# Fitting a helical minibinder to a thioredoxin

How do you hold on to a surface where greasy side chains, charges and exposed backbone lie side by side? A binder has to cover the nonpolar patches while offering partners to the polar groups it takes away from water. That is our problem with this thioredoxin from Weeksellaceae.

Here is the target: MKKISILLGIIALTSINSCAERVIVNREVESKNDGKMLLGTQTLDQFRKEPFKTWFDEEYNRYQVDQTSLTELRKEKLNSYSLVVFVGSWCEDSHREFPRLIKILDALKYNTGKMQIIAVNRKKESPSGEEGLYNITRVPTIIVKKYGKEIGRITEMPETGYLERDLLNILKKDNSSLFK

And here is our starting binder, 65 residues with two helices: QNSSNGGESEEEKEKKLFKQLLRIQIRQIKNVLTAKFQKAGGEEAMMIMMMFMILDMMLDMVSKL

Folding the sequences together gives this model.
């Protein structure tokens, strides 16, 4: 009871003071060399709008998710984790990996409300500086977290060559720990 | 799915917007807590972990709206 009331009070105070300054969502800027560019906090719907929709839909529709990895990922309960994803709308690696991630998450019926998407410029900077919280130097970067703690990350491309397998390896390591 | 919808009603658009605003607000709180968590220890760190757990539960509830 008390902790719920305190949490609700924190949400209200933070919403009043922080949201007016920190809630610039789906920011677009015009870049000399990259055309329209996304910066800062983004929603998934933004990637379904032109010019981002073209590369997003193409890769999303083309990617064939490994069914064995999906079955294993469901056992590891990906829905109990949150994700922080850094992307560059200018970045070819992000054009490949981000739609693939979303297709994997859709197949798992992951609650994407637990996913935070942050777009960065070519210097890997965002308007609010979230890249500093996670020491981001390359994009895309997919960070897997549970209750505030970073469990693992995938940087630029999957080490196994398959994004769903890299995710699985991160979750298996966490779920095999003493505390799990 | 999101690939074939050409007929979204105004009610559906309003509900979708409401859910997005709630998610954005909860994520902003998580960002503030993330910054504090990096510097926290002991009892404060435990409190912040409990807050993250509650916020994730709230995000699960939002998904059911």

Every structure and every verdict on binding here comes from computation, with no experiment behind it. We compare each variant with the best design so far, which I call the reference.

## D56E

Let's begin on the binder's second helix, where Asp56 rests against target Lys114. We lengthen it to glutamate, and computed binding goes down sharply. The binder has no reliable placement. Since the charge is unchanged, the extra reach may be the trouble.

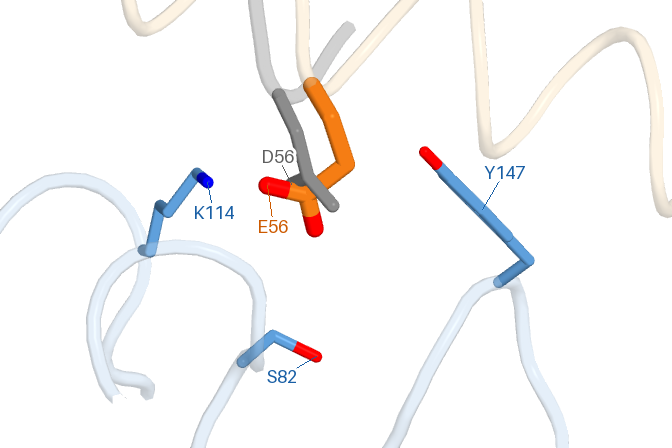
D56E beside target Ser82, Lys114 and Tyr147, with the old side chain gray, the new one orange and target residues blue. Only one of the repeated predictions is pictured each time, with dashes for its possible hydrogen bonds; some don't hold up in repeat predictions, and the text doesn't count them.

## I29A

Binder Ile29, on the first helix, has no lasting contact with the target. With alanine here, predicted binding is much weaker, and no convincing complex forms. Perhaps the larger side chain supports the binder's own structure.

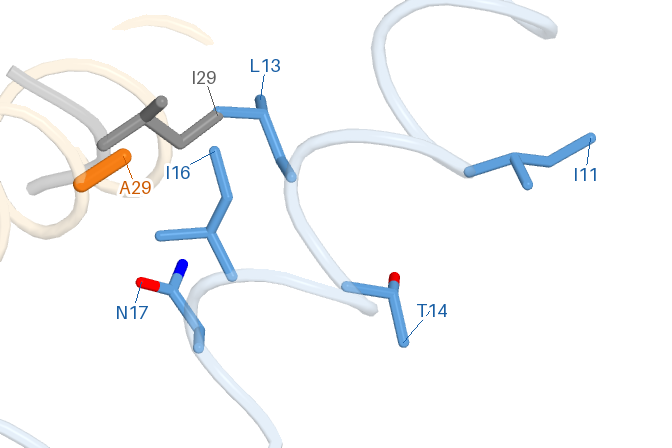
I29A near target Ile11, Leu13, Thr14, Ile16 and Asn17.

## Q25F

On the same helix, binder Gln25 also lacks a steady partner. The swap to phenylalanine is computed to be unfavorable. The binder's position becomes uncertain, possibly because a rigid ring fits poorly here.

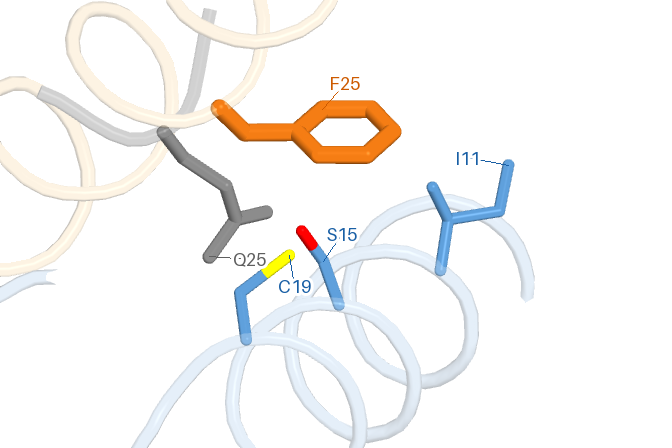
Q25F with target Ile11, Ser15 and Cys19.

## L55Y

Now tyrosine replaces binder Leu55, a second-helix residue with no consistent target contact. The variant is inferior by the score. It finds no dependable binding mode, and the contacts don't tell us why.

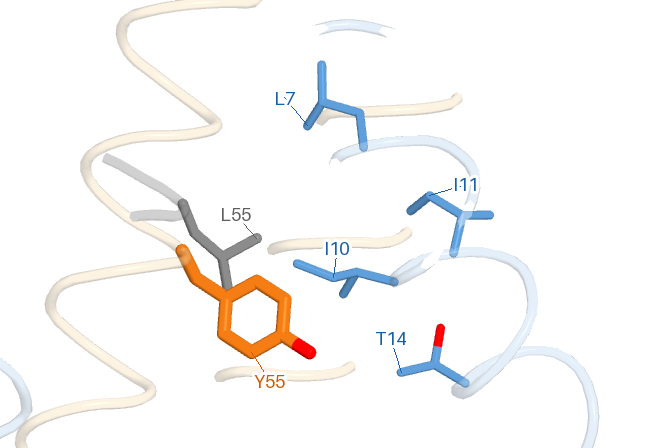
L55Y near target Leu7, Ile10, Ile11 and Thr14.

## V32L + I54F + L59Y

Here three binder side chains grow. Val32 and Ile54 have no regular target partners, while Leu59 lies against target Gly113 and Lys114 and hydrogen-bonds through its backbone to Asn111. The modelled interface deteriorates badly, leaving no trustworthy arrangement. Crowding is plausible, but we can't blame any one swap.

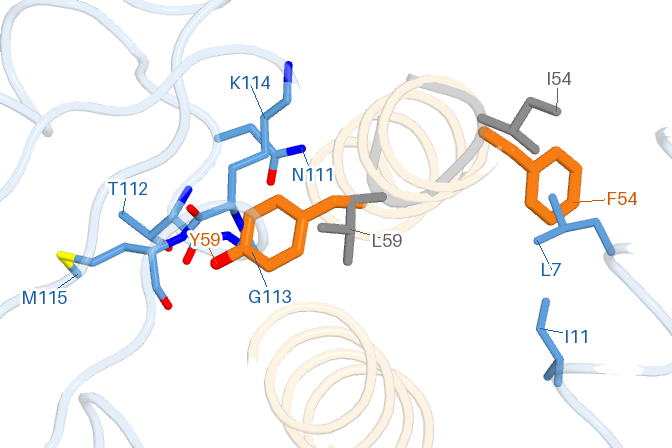
L59Y and I54F, laid onto the earlier design's pose, near target Leu7, Ile11 and Asn111 through Met115.

## R23S

Binder Arg23, on the first helix, only grazes target Gly113. We shorten it to serine, and computed binding goes up substantially. Serine's contact is just as faint, but binder Gln20 gains a hydrogen bond to target Asp45. Removing a long, charged side chain may let the helix settle. This becomes our reference.

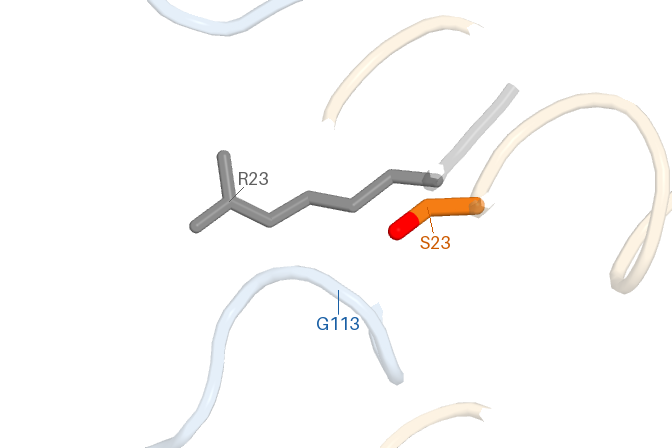
R23S beside target Gly113.

## Q1H + S3A + D60N

The binder's Gln1 and Ser3 sit in a loop without steady target contacts. Its Asp60, on the second helix, hydrogen-bonds to target Asn111 and forms a salt bridge with Lys114. After all three swaps, predicted binding is weaker. Asn60 keeps the hydrogen bond but loses the bridge, while binder Met49 meets target Lys149. The missing charge is the likely cause, though it isn't isolated.

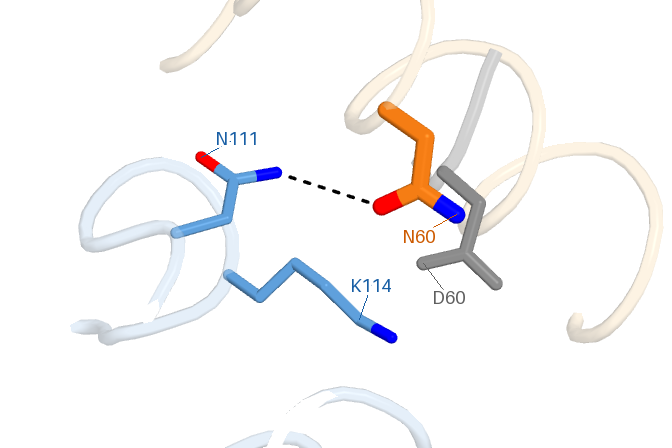
D60N with target Asn111 and Lys114.

## N31I

Binder Asn31, on the first helix, hydrogen-bonds to target Gln116. What does isoleucine do here? Computed binding goes down. It still touches Gln116, and binder Gln38 gains packing against target Leu133, but that apparently can't replace the hydrogen bond.

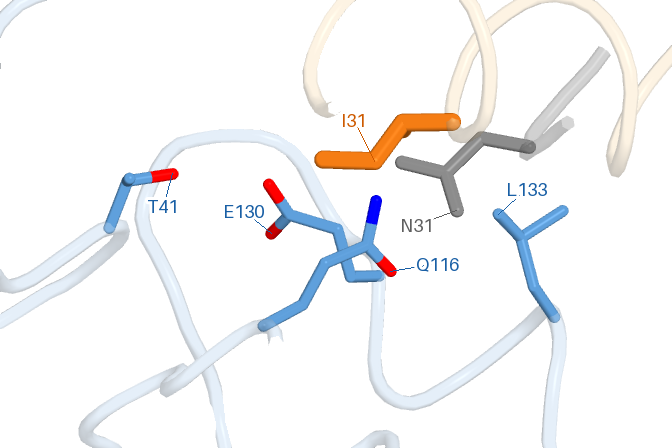
N31I among target Thr41, Gln116, Glu130 and Leu133.

## S3M + M49D + F52A

In the binder's loop, Ser3 has no steady partner. On its second helix, Met49 brushes target Tyr147, and Phe52 covers target Tyr147 and Gly148. This combination is computed to be highly unfavorable, with no credible docking. Losing the ring or adding a charge nearby could each spoil that patch.

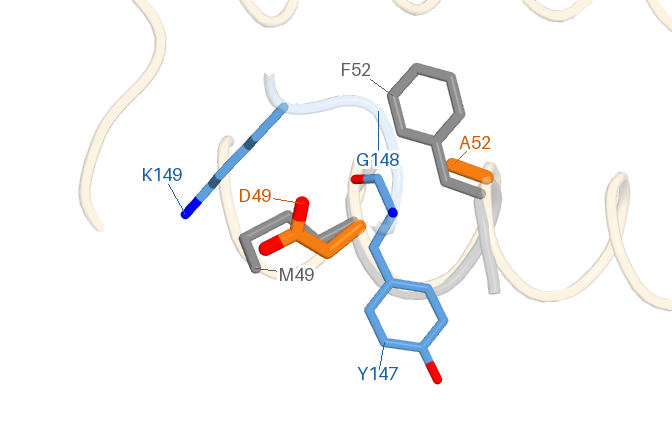
F52A and M49D facing target Tyr147, Gly148 and Lys149.

## E14A

Binder Glu14, early in the first helix, just reaches target Ile6. With alanine, predicted binding is about the same. That contact disappears, and binder Ile29 picks up target Ile16. The glutamate seems dispensable, but the reference keeps it.

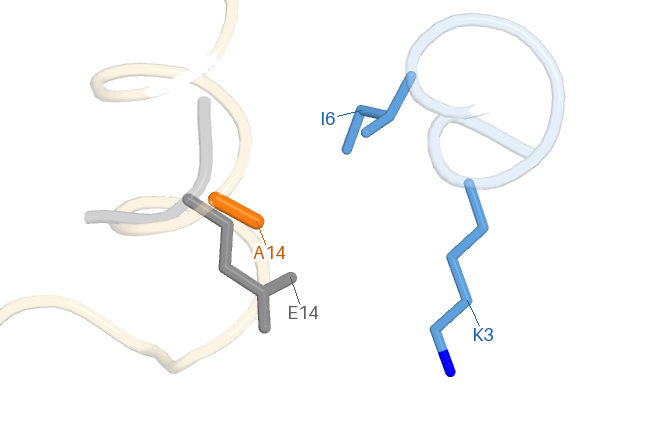
E14A near target Lys3 and Ile6.

## N31E

Back to binder Asn31 and its hydrogen bond to target Gln116, this time with glutamate as the replacement. The modelled interface deteriorates severely. The bond is gone, and the new acid presses against target Glu130. Repulsion probably adds to the loss we saw with isoleucine, despite new packing between binder Thr34 and target Leu133.

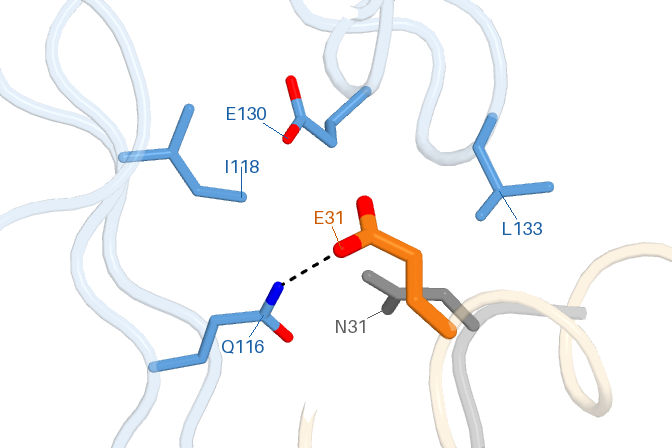
N31E among target Gln116, Ile118, Glu130 and Leu133.

## Q25I

In the current reference, binder Gln25 skims target Asn17. The isoleucine variant is far inferior by the score. The new side chain finds no lasting partner, and the binder shifts on the target. Isoleucine branches close to the backbone, so, like phenylalanine, it may be too inflexible for this spot.

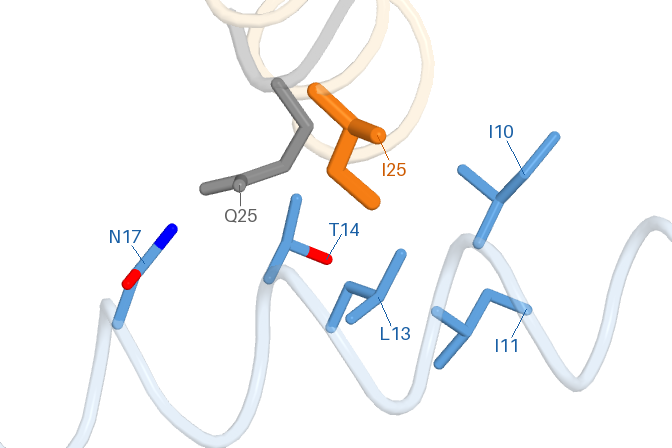
Q25I near target Ile10, Ile11, Leu13, Thr14 and Asn17.

## R27N + F52H + S63K

On the binder's first helix, Arg27 hydrogen-bonds to the backbone of target Gly113 and leans on Met115 and Gln116. On its second, Phe52 covers target Tyr147 and Gly148, and Ser63 lightly touches target Asn111. With these three swaps, predicted binding is stronger.

Binder Asn27 keeps the backbone bond and the Gln116 contact, His52 covers the same patch, and Lys63 now rests against target Asn111. Binder Gln20 trades its bond to target Asp45 for contact with Thr43. A compact donor at 27 or a longer reach at 63 might explain the gain. All three swaps enter the reference.

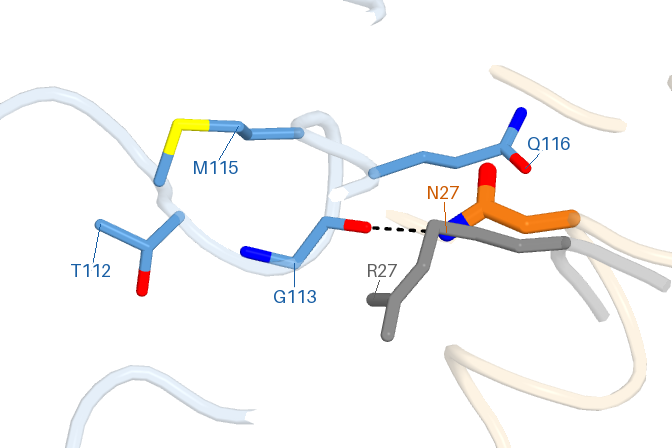
R27N with target Thr112, Gly113, Met115 and Gln116.

## L59N

Binder Leu59 lies along target Lys114, its backbone bonded to target Asn111. Swap in asparagine, similar in size but polar, and computed binding goes down steeply. No reliable complex remains. Leucine probably suits the hydrocarbon stem of that lysine, in keeping with the earlier variant containing L59Y.

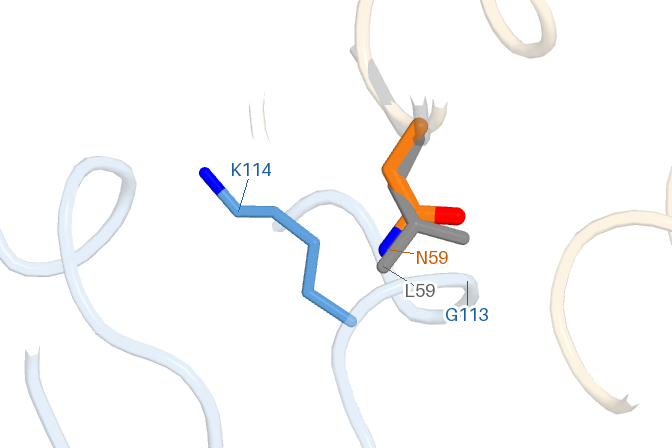
L59N, laid onto the earlier design's pose, beside target Gly113 and Lys114.

## H52F

Binder His52 sits over target Tyr147 and Gly148, and we now return it to phenylalanine. The modelled interface improves. The ring keeps the same partners, although binder Gln20 leaves target Thr43 and binder Lys30 loses a hydrogen bond to target Ser82. A less polar ring seems to suit this patch, so the earlier gain probably came from R27N, S63K or both. We carry Phe52 forward.

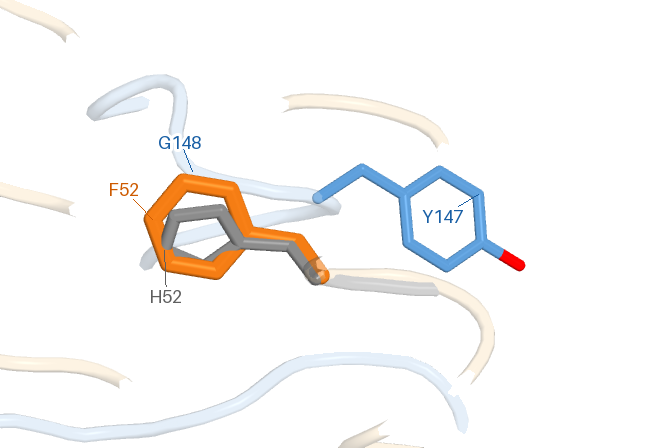
H52F at target Tyr147 and Gly148, with the old binder laid onto the new pose.

## I24M + D60Y + K63N

Binder Ile24, on the first helix, contacts target Val25. Binder Asp60 pairs with target Asn111 and Lys114, and binder Lys63 also meets Asn111. Together, these swaps are computed to be unfavorable.

Met24 reaches target Val25 and Thr43, Asn63 keeps its contact, and binder Lys30 regains target Ser82. But Tyr60 only brushes Asn111, and target Lys114 loses both its salt bridge and its contact with binder Asp56. Again, the lost acid is a suspect.

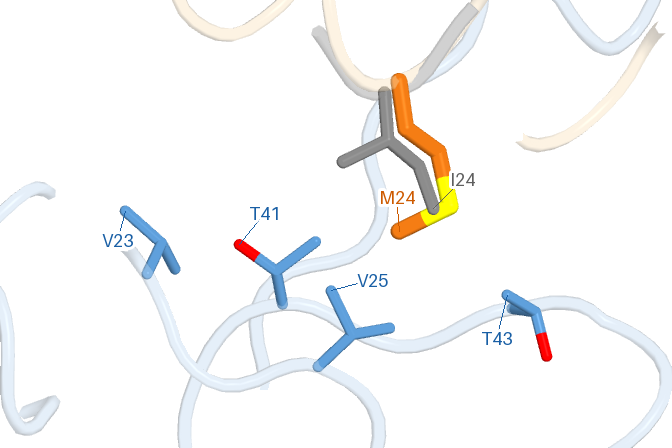
I24M among target Val23, Val25, Thr41 and Thr43.

## D60N + K63L + L65P

This variant changes the same binder Asp60 and Lys63, partners of the target's Asn111 to Lys114 stretch, plus the terminal Leu65, which has no steady contact. Predicted binding is weaker.

Asn60 offers target Lys114 a hydrogen bond in place of the salt bridge, Leu63 touches target Asn111 and Gly113, and Pro65 stays unengaged. Binder Lys30 again finds target Ser82, but binder Asp56 leaves Lys114 and binder Leu59 loses its backbone bond. Removing the charge may loosen this region, though the other swaps could contribute.

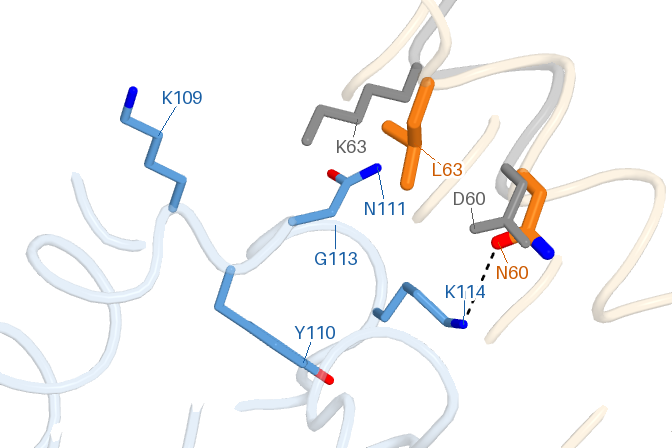
K63L and D60N near target Lys109, Tyr110, Asn111, Gly113 and Lys114.

## Q25M

Binder Gln25 now makes glancing contact with target Thr14. With methionine, computed binding is essentially unchanged, so the reference stands. The new side chain lies against target Ile16. Methionine is flexible and unbranched, like glutamine, which may be why it is tolerated where phenylalanine and isoleucine, in earlier references, are not.

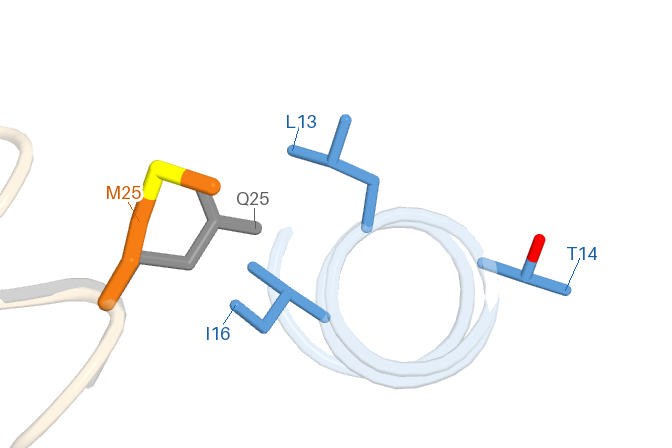
Q25M with target Leu13, Thr14 and Ile16.

## R23S + R27N + S63K

The best design overall carries these three swaps, and its predicted binding is much stronger than the start's, with a confidently modelled interface.

Here is its sequence: QNSSNGGESEEEKEKKLFKQLLSIQINQIKNVLTAKFQKAGGEEAMMIMMMFMILDMMLDMVKKL

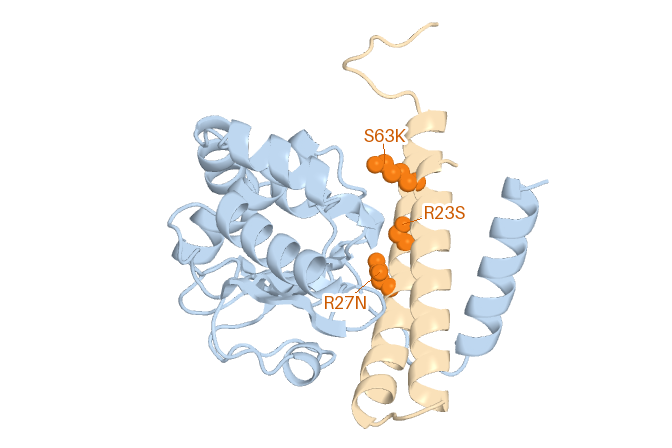
The whole final complex, with the target pale blue, the binder pale orange and the R23S, R27N and S63K side chains as orange spheres.

So what does this target want? Along the binder's first helix, the predictions favor a small residue such as serine at 23, a flexible, unbranched one at 25, hydrophobic bulk at 29, and a neutral hydrogen-bonding partner for target Gln116 at 31. Asparagine at 27 is enough to reach the target backbone. The model also retains binder Lys16's salt bridge to target Asp45 and hydrogen bonds from binder Thr34 and Gln38, though no swap tests them.

Along the second helix, the predictions favor phenylalanine at 52 over target Tyr147 and Gly148. Around target Lys114, they favor a short acid at 56, leucine at 59 and probably aspartate at 60. The evidence for that aspartate, as for Asn27 and Lys63, comes only from combined swaps.

They argue against an acid facing target Glu130, a ring or branch at binder position 25, tyrosine at 55, a longer acid at 56 and a polar side chain at 59. Be careful, too, with residues that seem to touch nothing, because changing them can still cost a great deal of predicted binding.